Q: The target is large ribosomal subunit protein uL18 from Geobacter metallireducens, possibly just one domain of it, and the binder is a nanobody.

Target sequence: MSPLAQKKVAHLKRKTRVRKKIRGTTDRPRLNVYKSARHIYAQIIDDVTGVTLVSASTVQDESDALKYTGNVEAAKCVGAMVAKKALEKNITSVVFDRNGFLYHGRVKALADSARENGLSF

Starting design: DVQLVESGGGLVQPGGSLRLSCAASGFTFSTYPGGWFRQAPGKEREFIGAIMGYVGTTYYADSEQGRFTISRDNSKNTLYLQMNSLRPEDTAVYYCAKVRLVIRNGRVGAEVYYWGQGTLVTVSS

Modelled complex:
């Protein structure tokens, strides 16, 4: 099994465990994080309606300011972007879902930046 | 060590304009929110506004009436406050700060990690 395939299997196992414990609501939607080797993604999801309310990523939110896509700095930028989009829609409080990823590195950087820029969780 | 140094204060006539600067070291405004506050004589420090890290979106206190503009220059790691149509009641010590943004009563505010030294603005004939 390739190193990439092994990483996907480990991520899926962690994701299953986390989802059993984390569910957002309309009043406090879920900030969901996903990462790959080159990119990081954030979504805010209303688990009652199943609707994604906002999203940000190193892929979708390419700009001159995003020179790096797979590192901690890019994760901080995505955290600020998702916070900006959330505040524009009057979303201020979320439940954080690390989506089975470990809470360090890029995931922690995204979360810390989102908090610094006005999201409560 | 985090340091914030304000400059550009001074005496200005009513109706005048002034641009304050805040040079930072120990962190960058390009990646961390910055804020402006002021303290008039005998009053508590009050929030003027803030700018997000990275995306650079600005937020202002509800009491702000569109006369002040926050900006930054990432190449100089410097935060600015452009003040227009100044009035005697704008007389205060102005502070920049390293902050985190917070929501209070549905409005954007800030919690301060580090304060600058302050710069005095006097608006008087």
């Amino acid at each position: 099994m390739s190193p990439l395939a092994q990483k996907k299997v480990a991520h899926l196992k962690r994701k299953t465990r986390v989802r059993k414990k984390i569910r957002g609501t309309t009043d406090r939607p879920r900030l969901n994080v996903y990462k790959s080797a080159r990119h990081i993604y954030a979504q805010i999801i209303d688990d009652v309606t199943g609707v994604t309310l906002v999203s940000a990523s190193t892929v979708q939110d390419e700009s001159d300011a995003l020179k790096y896509t797979g590192n901690v700095e890019a994760a901080k930028c995505v955290g600020a972007m998702v916070a900006k989009k959330a505040l524009e829609k009057n979303i201020t409080s979320v439940v954080f879902d690390r989506n089975g990823f470990l809470y360090h590195g890029r995931v922690k950087a995204l979360a810390d930046s989102a908090r610094e820029n006005g999201l409560s969780f | 060590d985090v340091q914030l140094v304000e400059s550009g204060g001074g005496l200005v006539q009513p109706g005048g304009s002034l641009r304050l600067s805040c040079a930072a070291s120990g962190f960058t405004f390009s990646t961390y929110p910055g804020g402006w506050f002021r303290q008039a004589p005998g009053k508590e420090r009050e929030f003027i506004g803030a700018i997000m890290g990275y995306v650079g979106t600005t937020y202002y206190a509800d009491s702000e009436q569109g006369r002040f503009t926050i900006s930054r220059d990432n190449s100089k790691n410097t935060l600015y406050l452009q003040m227009n149509s100044l009035r005697p009641e704008d007389t205060a010590v102005y502070y920049c700060a390293k902050v985190r943004l917070v929501i209070r009563n549905g409005r954007v505010g800030a919690e301060v990690y580090y304060w600058g030294q302050g710069t005095l603005v006097t608006v008087s004939s």

How does the nanobody sit?

A: Every structure and outcome here is computed, not measured. Numbering runs sequentially along each chain, without an antibody scheme. In the binder's CDR2, Met52, Tyr54, Val55 and Thr57 cover a helical target surface comprising Lys76, Cys77, Ala80, Met81, Lys84 and Asn117. Binder Tyr32 and Pro33 in CDR1 and Arg100 in CDR3 lie against target Glu116. Also in CDR3, Leu101 forms a backbone-to-backbone hydrogen bond with that glutamate, and Ile103 meets target Leu87 and Thr92. This is our first baseline, meaning the best design so far.

Q: Binder Val108 and Tyr113, in CDR3, have no lasting target contact. If we introduce Val108Ile and Tyr113Asp, should we expect improvement?

A: No, expect a decline. Neither new residue engages the target. Binder Met52 gains target Ala83, but binder Arg100 and Ile103 lose target Glu116 and Leu87, respectively. The loop may shift, though neither substitution can be singled out.

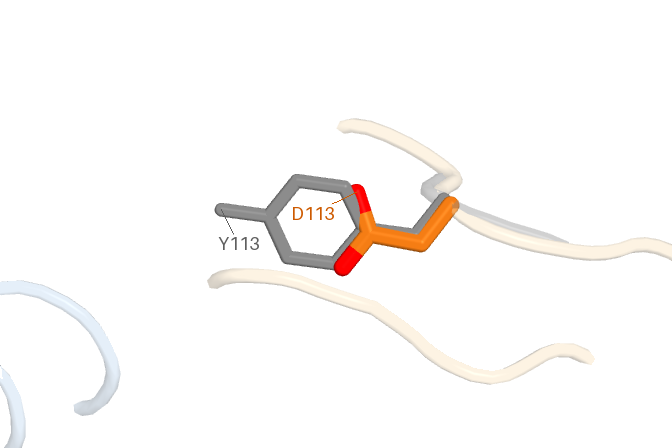
Tyr113Asp, with the old side chain gray and the new orange; target residues, blue in close-ups, are too distant to appear here. In every panel, a dashed line is a polar contact in that particular model; the description keeps to bonds found in a majority of the models.

Q: Binder Tyr32 rests against target Glu116. Should I worry that Tyr32His might wreck binding?

A: Yes, binding is predicted to worsen. The histidine hydrogen-bonds to target Glu116 and binder Met52 gains target Ala83, but binder Arg100 loses the glutamate. The new bond apparently does not repay the lost packing.

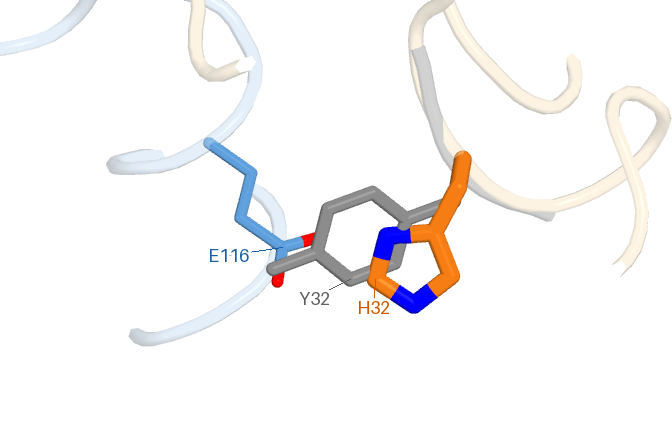
Tyr32His beside target Glu116.

Q: Binder Tyr54 covers target Lys76, Cys77 and Ala80, and binder Thr57 meets target Lys84. Is Tyr54Val with Thr57Ser predicted to improve on the baseline?

A: No, it is a large step backward, with no reliable placement of the binder. Both side chains shrink, which may leave the helix poorly covered, but their effects cannot be separated.

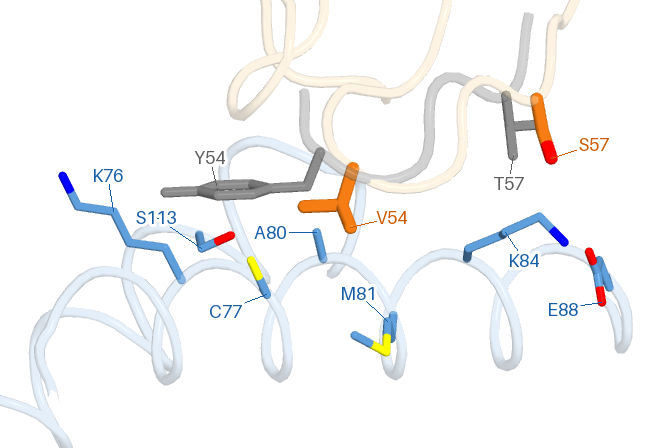
Tyr54Val and Thr57Ser, with target residues including Lys76, Cys77, Ala80 and Lys84.

Q: Binder Arg100 touches target Glu116, while binder Leu101 bonds to that residue's backbone and touches target Asn117. Should we expect Arg100Lys with Leu101Gln to help?

A: No, expect a steep decline, and the binding position becomes uncertain. Glutamine could make the same backbone bond, so lost side-chain packing or altered loop shape seems likelier, from either substitution or both.

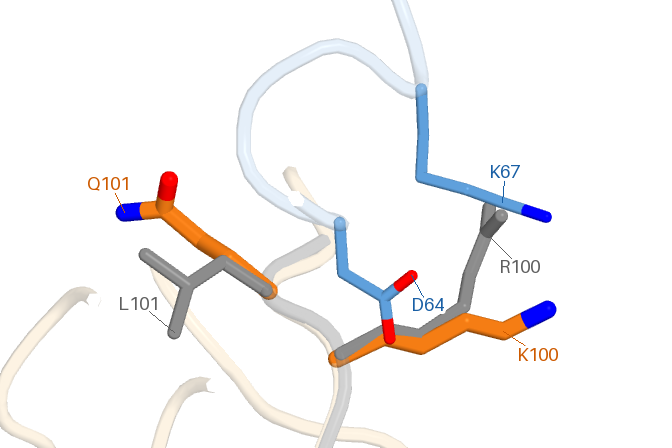
Arg100Lys and Leu101Gln near target Asp64 and Lys67, with the old binder laid onto the new pose.

Q: Binder Ser30, in CDR1, makes no consistent contact. Is there reason to fear Ser30Arg?

A: No, it is predicted to enhance binding, and this design becomes the baseline. The arginine forms a salt bridge with target Glu73, probably because it has the reach and positive charge that serine lacks. Binder Tyr113 also settles against target Glu116 and hydrogen-bonds to it.

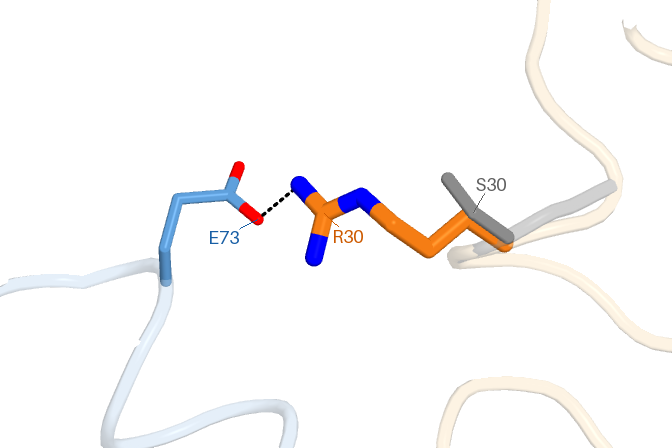
Ser30Arg beside target Glu73.

Q: Binder Ile103 lies against target Leu87 and Thr92. Is Ile103Gly predicted to beat the baseline?

A: Yes, it is an improvement, and it carries forward. Binder Gly103 and Leu101 both gain backbone-to-backbone hydrogen bonds with target Gly118, while binder Tyr32 leaves target Glu116. Glycine's small size and flexibility probably let the backbones approach, which appears to outweigh the lost hydrophobic contact.

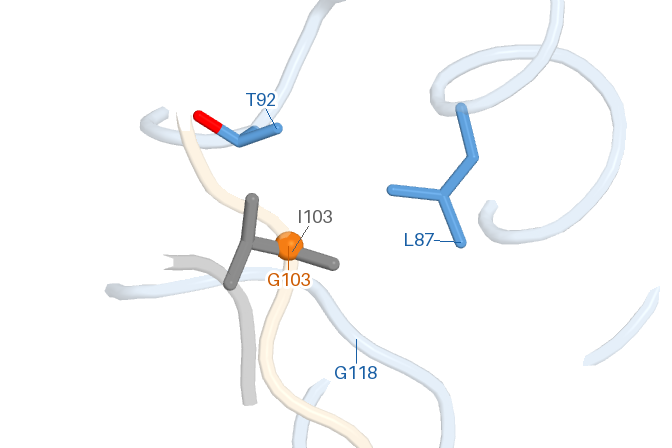
Ile103Gly with target Leu87, Thr92 and Gly118.

Q: Binder Met52 sits against target Lys84 and Asn117. If we introduce Met52Gln, should the binder improve?

A: No, expect a large decline. Glutamine touches target Ala80 and Asn117 and hydrogen-bonds to the alanine's backbone. Binder Arg30 trades its salt bridge for a hydrogen bond to target Tyr68, binder Val55 trades target Lys84 for Asp64, and binder Tyr54 loses target Ala80. A polar amide replacing hydrophobic methionine seems to displace the wider interface.

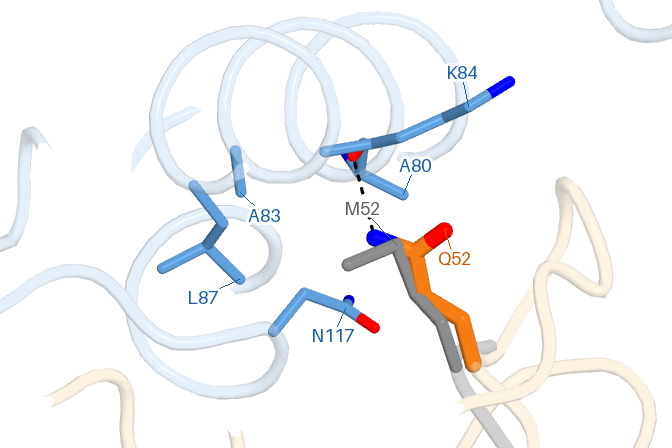
Met52Gln with target Ala80, Ala83, Lys84, Leu87 and Asn117.

Q: The backbone of binder Gly53, in CDR2, hydrogen-bonds to target Asn117. Should I be concerned about Gly53Phe?

A: Yes, binding is predicted to worsen greatly. The ring contacts target Ser113, Glu116 and Asn117, and binder Tyr32 regains the glutamate. However, binder Tyr54 loses target Ala80, and binder Leu101 loses its bond to target Gly118. The bulk probably wedges the surfaces apart.

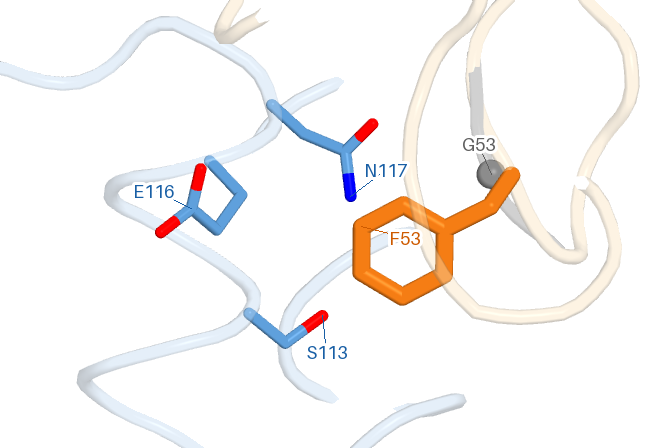
Gly53Phe with target Ser113, Glu116 and Asn117.

Q: Binder Tyr59, in CDR2, only grazes target Lys84 and Leu87. Does Tyr59Gln come out ahead in the predictions?

A: No, it is a step backward. Glutamine brushes only target Leu87, and binder Tyr113 loses its packing against target Glu116. The ring may support the edge of the interface, though such faint contacts explain little.

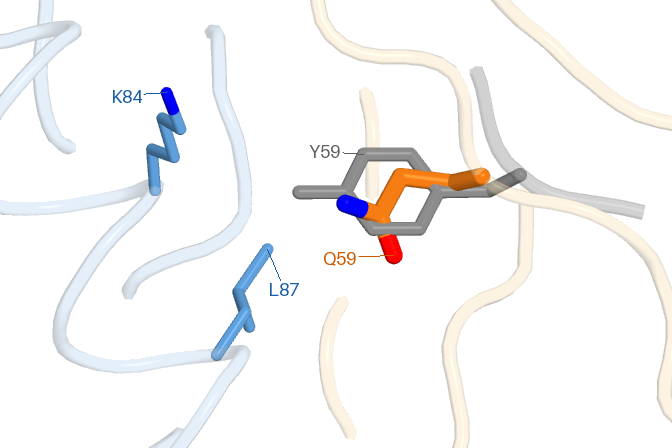
Tyr59Gln with target Lys84 and Leu87.

Q: Returning to binder Met52, against target Lys84 and Asn117, should we expect a gain from Met52Gly?

A: No, expect a decline. Glycine hardly reaches target Asn117, binder Leu101 loses its bond to target Gly118, and binder Tyr113 loses its packing against target Glu116. Taken with the glutamine result, this suggests the site needs nonpolar filling.

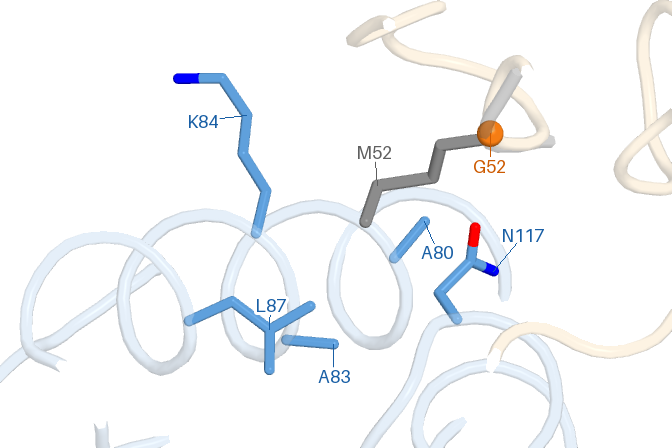
Met52Gly with target Ala80, Ala83, Lys84, Leu87 and Asn117.

Q: Binder Tyr32 now lacks a stable contact, and binder Gly53 has its backbone bond to target Asn117. Might Tyr32Ser with Gly53Ala damage binding?

A: No, the pair is predicted to enhance it, and both join the baseline. Serine makes no lasting contact and alanine keeps the same bond, so the contacts do not explain the gain.

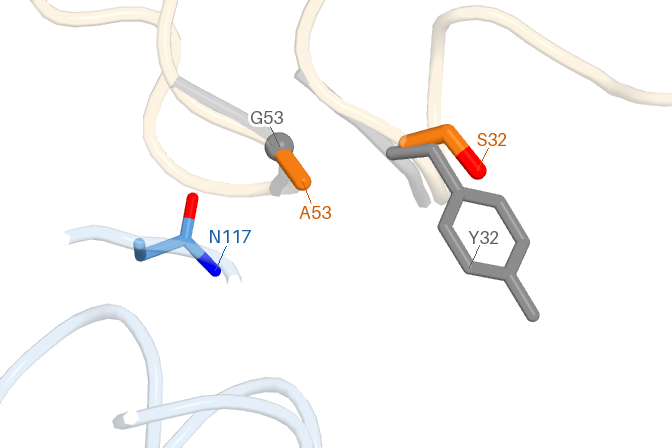
Tyr32Ser and Gly53Ala with target Asn117.

Q: Binder Ala53 holds that bond to target Asn117. Is reverting it alone, Ala53Gly, a predicted improvement?

A: No, it is roughly equal, so alanine stays. The bond persists, binder Arg100 gains a hydrogen bond to the backbone of target Arg115, and binder Tyr113 lets go of target Glu116. Since either small residue serves, Tyr32Ser probably accounts for the preceding gain.

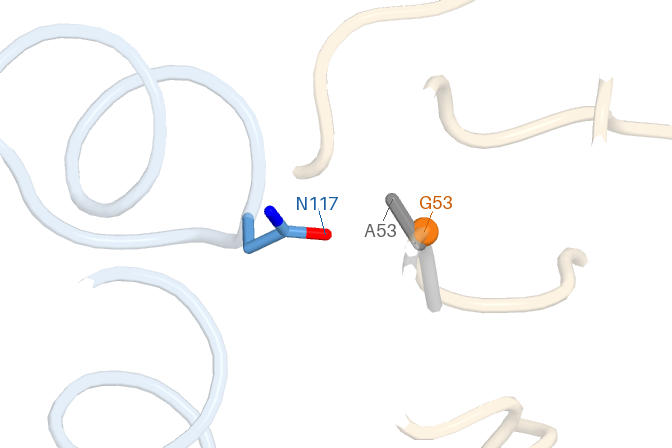
Ala53Gly beside target Asn117.

Q: Binder Pro33 lightly touches target Glu116 and Asn117, and binder Val55 nestles among target Ala80, Met81 and Lys84. Would Pro33His with Val55Tyr be expected to help?

A: No, expect a severe decline, with no dependable binding position. Losing proline may loosen CDR1, or tyrosine may be too large for valine's place on the helix. This design cannot distinguish the two.

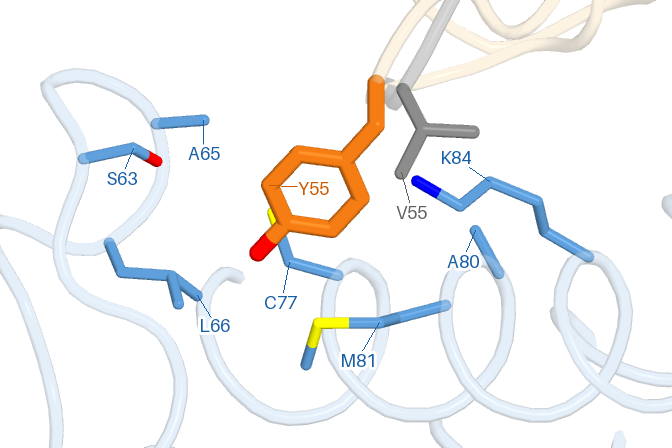
Val55Tyr, with target residues including Cys77, Ala80, Met81 and Lys84.

Q: Binder Ala53 bonds to target Asn117, and binder Val99, in CDR3, just reaches target Glu116. Should Ala53Glu with Val99Tyr worry me?

A: Yes, predicted binding is far worse, and no convincing pose emerges. Crowding at binder position 53 would fit the phenylalanine result, but the added charge or the tyrosine could also be responsible.

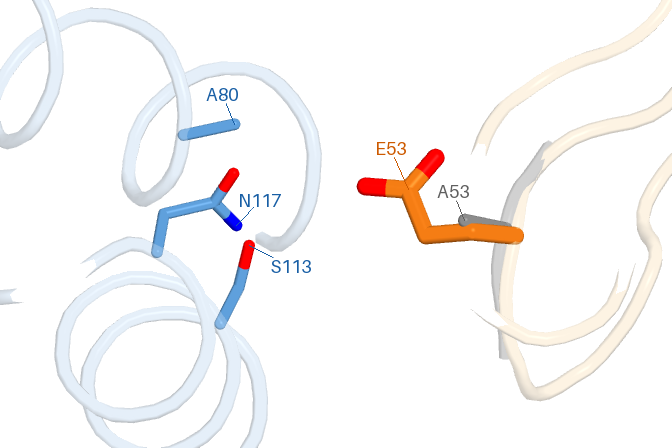
Ala53Glu near target Ala80, Ser113 and Asn117, with the old binder laid onto the new pose.

Q: Binder Arg30 has its salt bridge with target Glu73. Is Arg30Ser predicted to surpass the baseline?

A: No, they are about level, and arginine stays. The bridge disappears, but binder Arg100 hydrogen-bonds to the backbone of target Arg115, and the backbone of binder Gly106 bonds to target Asn90. These may compensate, making a previously helpful charge dispensable in this setting.

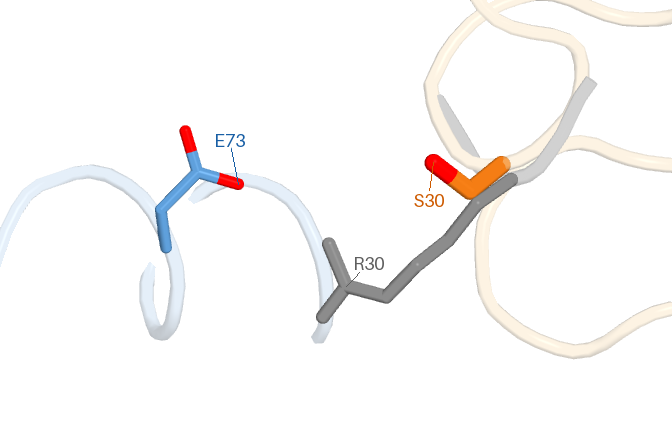
Arg30Ser beside target Glu73.

Q: Binder Tyr113 leans on target Glu116 and hydrogen-bonds to it. If we introduce Tyr113Asn, should we expect improvement?

A: No, expect no meaningful change, so the baseline stands. Asparagine makes no persistent contact, while the backbone of binder Gly106 bonds to target Asn90. The tyrosine's contacts appear minor or replaceable.

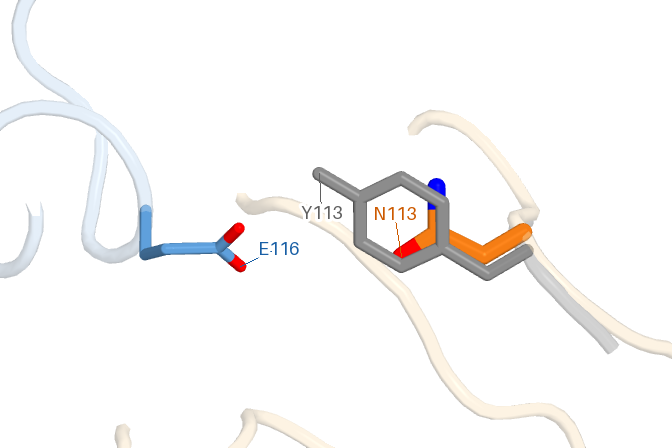
Tyr113Asn beside target Glu116.

Q: Which design is best overall?

A: The one carrying Ser30Arg, Tyr32Ser, Gly53Ala and Ile103Gly. It is predicted to be far better than the start, with a confidently modelled interface.

Final design: DVQLVESGGGLVQPGGSLRLSCAASGFTFRTSPGGWFRQAPGKEREFIGAIMAYVGTTYYADSEQGRFTISRDNSKNTLYLQMNSLRPEDTAVYYCAKVRLVGRNGRVGAEVYYWGQGTLVTVSS

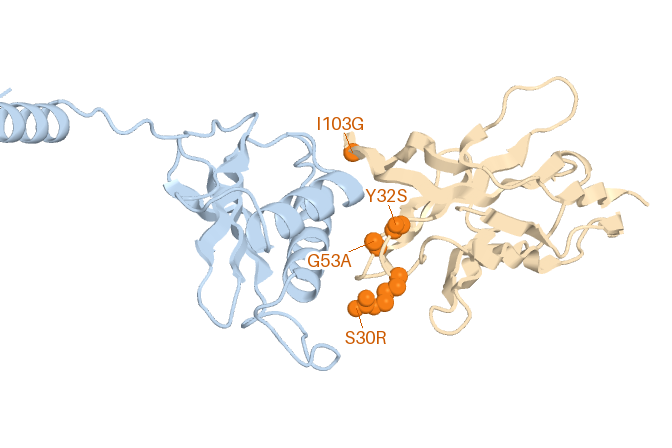
The whole final complex, target pale blue and binder pale orange, with side chains that differ from the start as orange spheres.

Q: What does this target want from a binder?

A: The predictions favor a close, largely nonpolar CDR2 fit: binder Met52 against target Lys84 and Asn117, binder Val55 against target Ala80, Met81 and Lys84, and binder Tyr54 across target Lys76, Cys77 and Ala80, with a hydrogen bond to target Glu73. They also favor glycine or alanine at binder position 53, and tyrosine over glutamine at 59.

In CDR3 they favor backbone pairing, from binder Leu101 to target Glu116 and Gly118, and from a glycine at binder position 103 to target Gly118. Alongside, binder Arg100 meets target Glu116 and binder Val108 meets target Leu87. Preferences at binder positions 54, 55, 100, 101 and 108 are less certain, since they change only in pairs. In CDR1, serine seems preferable at 32, while arginine at 30 can help but is dispensable in the final design, as is CDR3's Tyr113.

The predictions argue against bulk at binder position 53, against a polar or missing side chain at 52, and against adding a hydrogen bond at the expense of the surrounding fit.